Q: What chemical problem faces a binder to the AbiEi antitoxin, a bacterial transcriptional regulator from a type IV toxin-antitoxin system?

A: The site is mostly loops, where arginines and a glutamate sit beside a phenylalanine and a proline. A binder has to accommodate the charges while covering the nonpolar surface between them. All structures and outcomes here are computed, so effects on binding are plausible estimates rather than measurements.

Q: Here is the target: MTSLSREILTHAAKLPEGAPLVASELLHLGNRAAIDQALSRLAKRGQLIRGSRGVYLFPVTSRFGTRPPEPAKVAEAIARLGGEVVVPSEAASANALGLTTQVPMRQTYLTSGKSRRLQLGKQVLEFKHAPAWKLRLANRPAGQALRAIAGAGPKNAHAVARELRQRLSKAELVELAGTSTHYMPAWLAEELRALRAHG

And the starting helical minibinder, our first baseline: MKKKYTKKEREKREKKIDKLIKKLAAKLKKEVGLSDEDEQEYIFQLRHKVNELNLDVSSNDKKKIKKIARKLVKKFKKVVKAEQ

The binder's Asp38, in helix 2, forms a salt bridge with target Arg63 and rests against Phe64. Does Asp38Met weaken binding?

A: Yes, it is predicted to. Methionine still touches Phe64 but cannot form the salt bridge, and binder Lys75 loses its hydrogen bond to the Phe64 backbone. The negative charge probably matters here. The baseline stays.

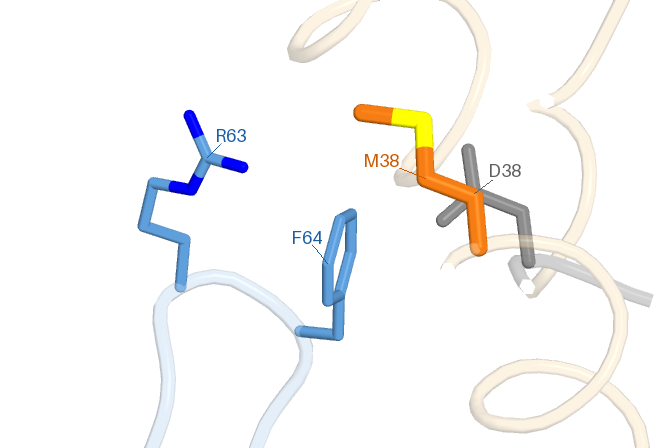
Asp38Met beside target Arg63 and Phe64, with the old side chain gray, the new one orange and target residues blue. Throughout, dashed lines are the polar contacts of just the one model drawn; a bond that most other predictions lack is treated as absent in the text.

Q: Glu52, also in helix 2, only grazes target Lys122. How would Glu52Ser change the interaction?

A: It would be expected to weaken it, so it is dropped. The candidate has no reliable placement on the target. So faint an original contact does little to explain that.

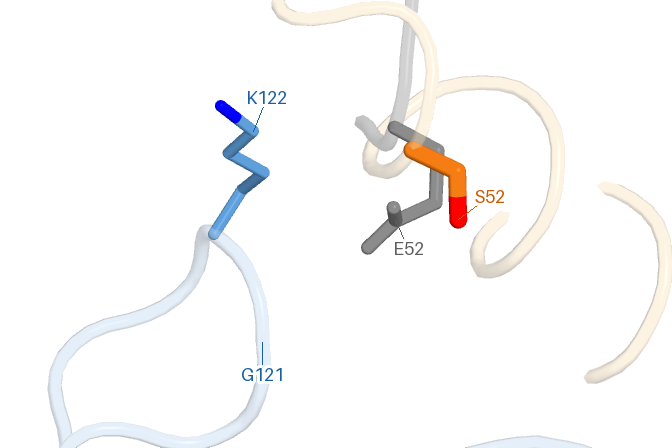
Glu52Ser, overlaid on the earlier pose, near target Gly121 and Lys122.

Q: Arg47 in helix 2 makes a salt bridge with target Glu70. Can Arg47Ala be regarded as beneficial?

A: No, it is predicted to be detrimental. Alanine makes no lasting contact, and binder Gln45 and Asn51 lose touch with target Gly65 and Lys122, respectively. The charge pair likely helps hold this helix in place, so arginine stays.

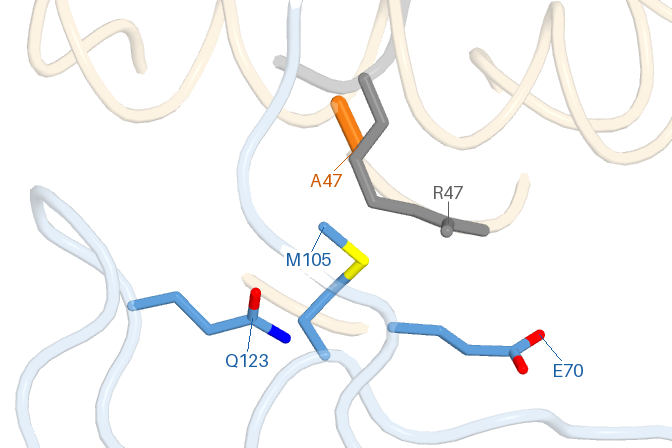
Arg47Ala with target Glu70, Met105 and Gln123.

Q: Glu11, in helix 1, just brushes target Arg106. What's the verdict on Glu11Ala?

A: Favourable: predicted binding improves, and this becomes the baseline. Alanine only skims target Val103, but the binder shifts. Its Glu41, Tyr42 and Glu52 gain contacts with target Ser62, Phe64 and Lys122, respectively, while helix 1 gives up packing on Met105. A smaller side chain may let the binder settle better.

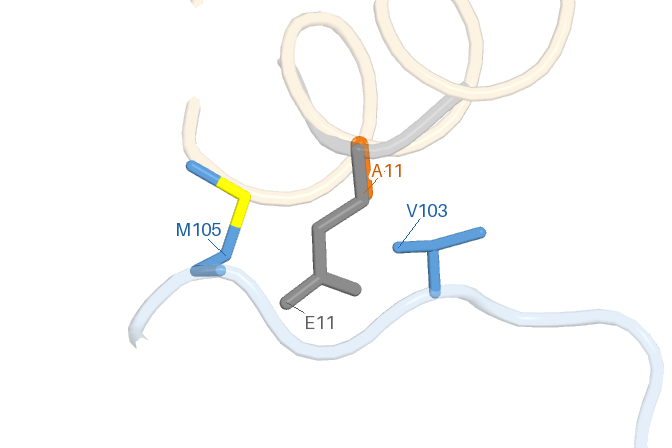
Glu11Ala near target Val103 and Met105, with the old binder overlaid on the new pose.

Q: Lys7, in the same helix, has a glancing contact with target Met105. Would Lys7Trp be a step backward?

A: Yes, modelled binding worsens greatly, and the change is discarded. Tryptophan lies against target Val160, outside the main site. The binder moves, and its Glu41 loses Ser62 and Phe64. The large ring may draw it out of a better arrangement.

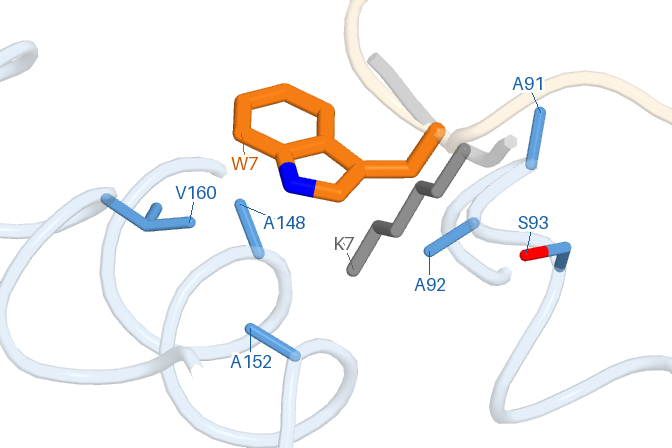
Lys7Trp among target Ala91, Ala92, Ser93, Ala148, Ala152 and Val160, with the old binder overlaid on the new pose.

Q: Back to Ala11, which skims target Val103. Is Ala11Lys enhancing, neutral or detrimental for affinity?

A: Detrimental, by prediction, so alanine stays. Lysine scarcely reaches target Gln102, and binder Glu41 and Tyr42 lose their respective contacts with Ser62 and Phe64. Alanine fares better than long side chains of either charge, which suggests small size or neutrality is what counts.

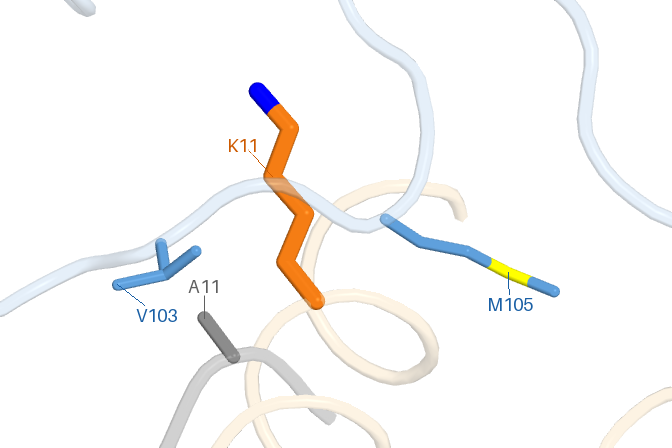
Ala11Lys near target Val103 and Met105.

Q: Val79, in helix 3, sits against target Arg63. Does Val79Arg weaken binding?

A: Yes, severely in the prediction, and valine is kept. No dependable pose emerges for this candidate. Putting a long, positive side chain beside Arg63 plausibly brings both repulsion and crowding.

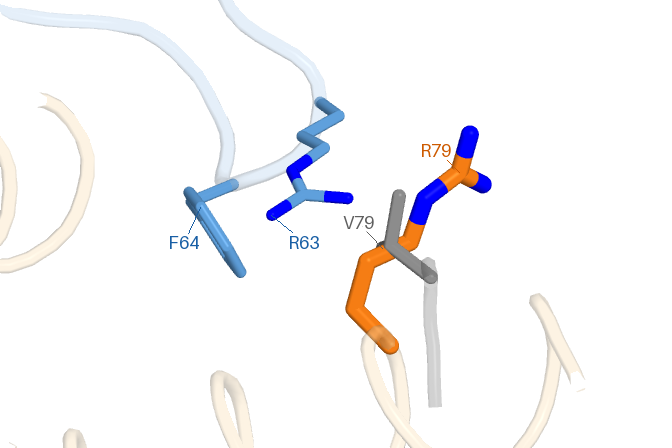
Val79Arg beside target Arg63 and Phe64.

Q: Glu83, near the end of helix 3, forms a salt bridge with that same Arg63. How would Glu83Gln change the interaction?

A: It would likely weaken it. Glutamine touches Arg63 and hydrogen-bonds to it, but binder Glu41 and Tyr42 again lose Ser62 and Phe64. A neutral amide seems a poor substitute for the acid, which we keep.

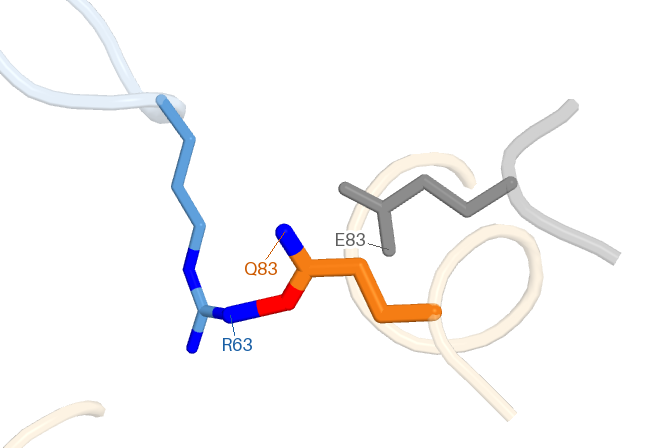
Glu83Gln beside target Arg63, with the old binder overlaid on the new pose.

Q: Phe76, in helix 3, lies against target Arg63 and Phe64. Can Phe76Tyr be regarded as beneficial?

A: Yes, it is predicted to be, and it joins Ala11 in the baseline. Tyrosine touches the same residues, while binder Glu52 loses contact with Lys122. The hydroxyl may suit the polar surroundings of an arginine, but no new hydrogen bond appears, and the contacts leave the gain unexplained.

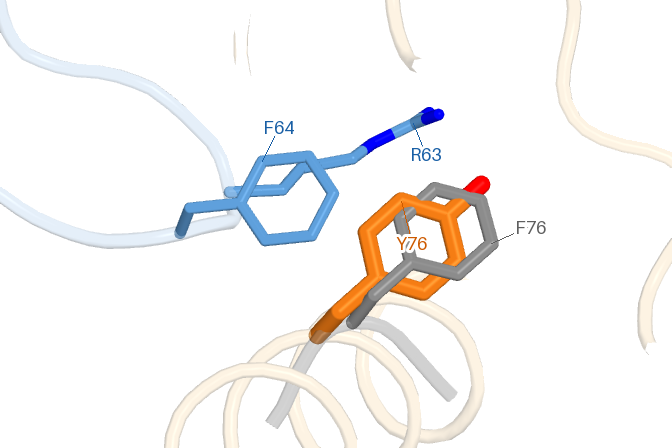
Phe76Tyr against target Arg63 and Phe64.

Q: His48, in helix 2, rests on target Arg67 and Pro68. What's the verdict on His48Phe?

A: Neutral. Predicted binding is about the same, so histidine stays. Phenylalanine covers the same pair, and binder Glu52 regains Lys122. A flat ring seems to serve here, polar or not.

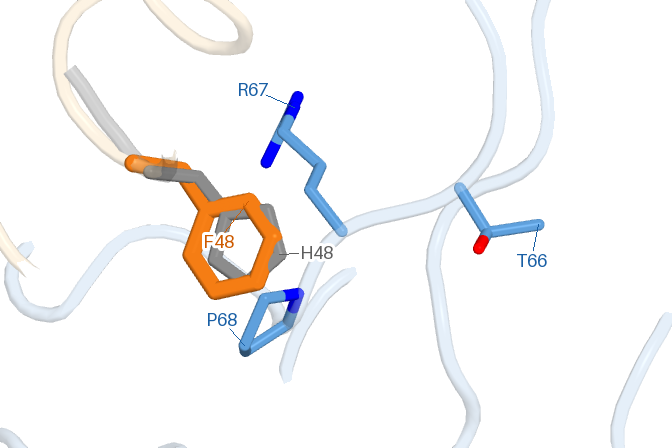
His48Phe with target Thr66, Arg67 and Pro68.

Q: Lys75, in helix 3, lies along target Phe64 and Gly65. Would Lys75Arg be a step backward?

A: No, in the model it is more like standing still, and lysine remains. Arginine touches the same residues, presumably because either long side chain can lie across this loop.

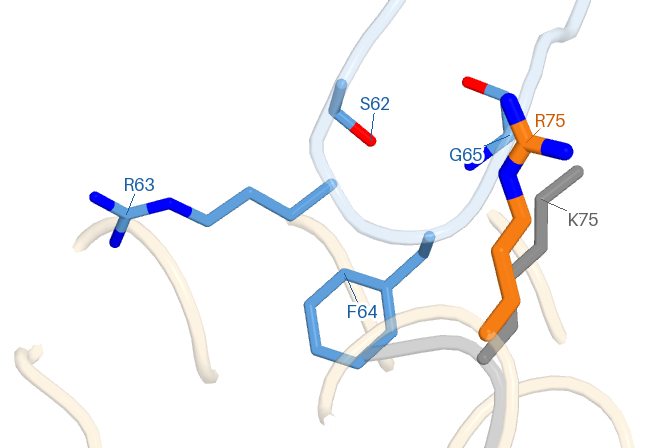
Lys75Arg alongside target Ser62, Arg63, Phe64 and Gly65.

Q: Tyr42, in helix 2, leans on target Phe64. How would you classify Tyr42Phe?

A: Neutral for predicted affinity, leaving the baseline as it is. Phenylalanine keeps the contact, so the ring probably does the work and the hydroxyl adds little.

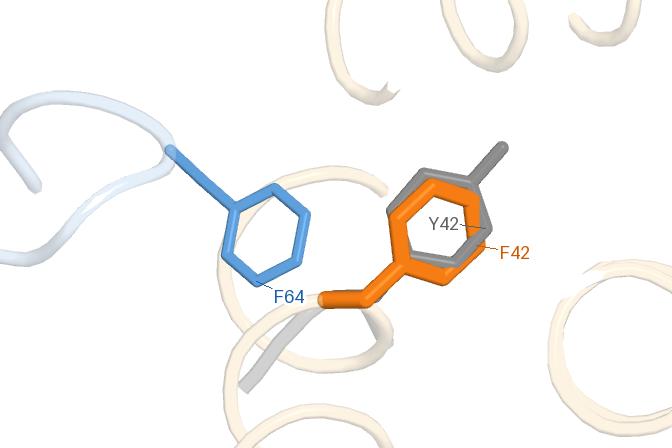
Tyr42Phe next to target Phe64.

Q: Lys74, in helix 3, has no persistent contact with the target. Does Lys74Glu weaken binding?

A: No, computed binding looks unaffected, and the change is not adopted. Glutamate makes no regular contact either, so the position is likely too remote for its charge to matter much.

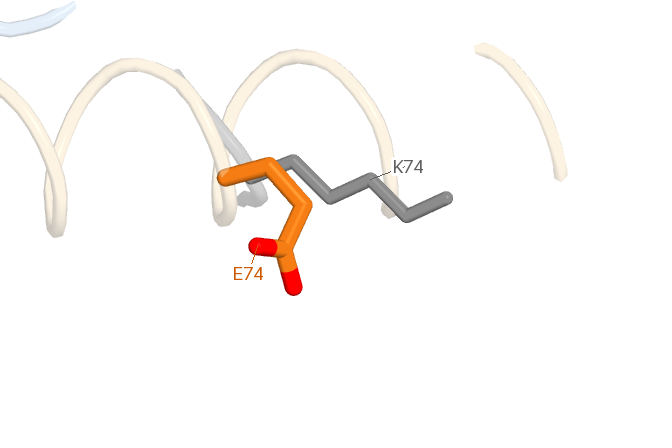
Lys74Glu, with no target residue close enough to show.

Q: Asp18, in helix 1, forms a salt bridge with target Arg106 in this baseline. How would Asp18Glu change the interaction?

A: It likely wouldn't change its strength, so aspartate stays. The longer acid finds no stable partner, while binder Asn51 gains a hydrogen bond to target Gln123. Either the salt bridge contributes little or the new bond compensates.

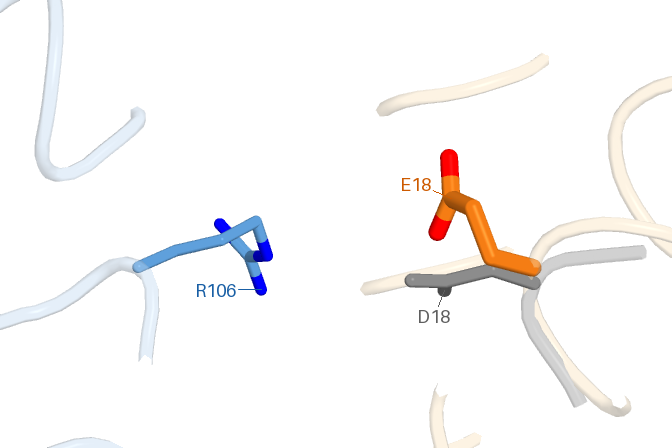
Asp18Glu near target Arg106.

Q: Lys8, in helix 1, lightly touches target Gln102. Can Lys8Arg be regarded as beneficial?

A: No, it is predicted to be inconsequential and is left out. Arginine touches Gln102 just as lightly, as might be expected of a similar residue at the interface's edge.

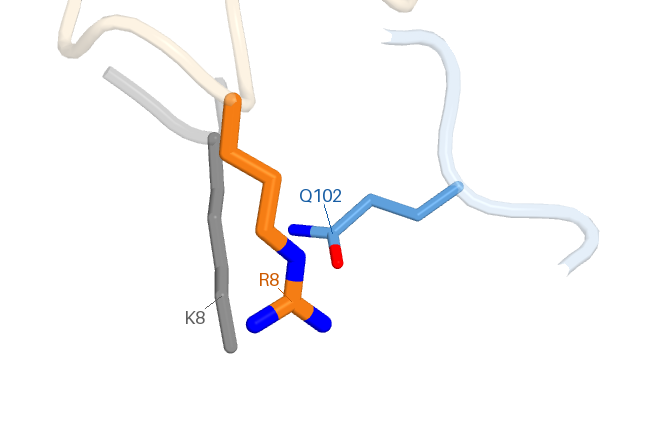
Lys8Arg near target Gln102.

Q: Which design comes out best overall?

A: The one carrying Glu11Ala and Phe76Tyr. It has a confidently modelled interface and is predicted to bind far better than the start. Its sequence is: MKKKYTKKERAKREKKIDKLIKKLAAKLKKEVGLSDEDEQEYIFQLRHKVNELNLDVSSNDKKKIKKIARKLVKKYKKVVKAEQ

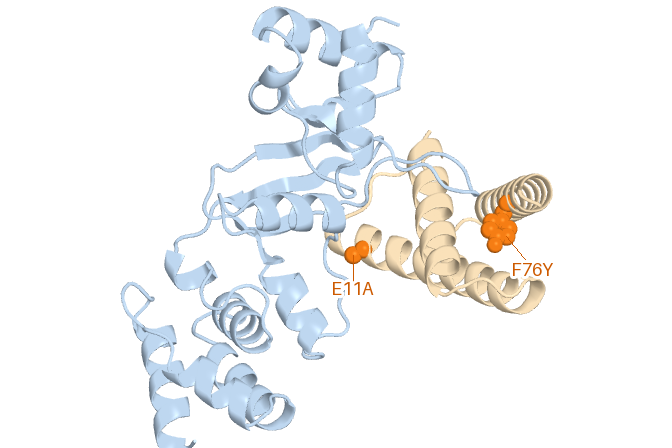
The final complex, with the target pale blue, the binder pale orange and the side chains that differ from the start as orange spheres.

Q: What does this target want from a binder?

A: The predictions favour helices 2 and 3 gripping the target's loop from Ser62 to Glu70. Target Arg63 takes acids at binder positions 38 and 83, with Tyr76, Val79 and Val80 against it. Target Phe64 is surrounded by binder Leu34, Leu72, Tyr76, an aromatic ring at 42 and lysine or arginine at 75.

Along helix 2, Glu41 engages target Ser62 and Arg67, Gln45 hydrogen-bonds to the Gly65 backbone, and Phe44 lies on Arg67 and Glu70, though none of these binder positions is varied here. The predictions also favour Arg47 opposite target Glu70, a ring at 48 over Pro68, and small, neutral alanine at 11.

They argue against removing the charges at binder positions 38, 47 and 83, placing arginine at 79 or tryptophan at 7, and, for less clear reasons, shortening Glu52 to serine.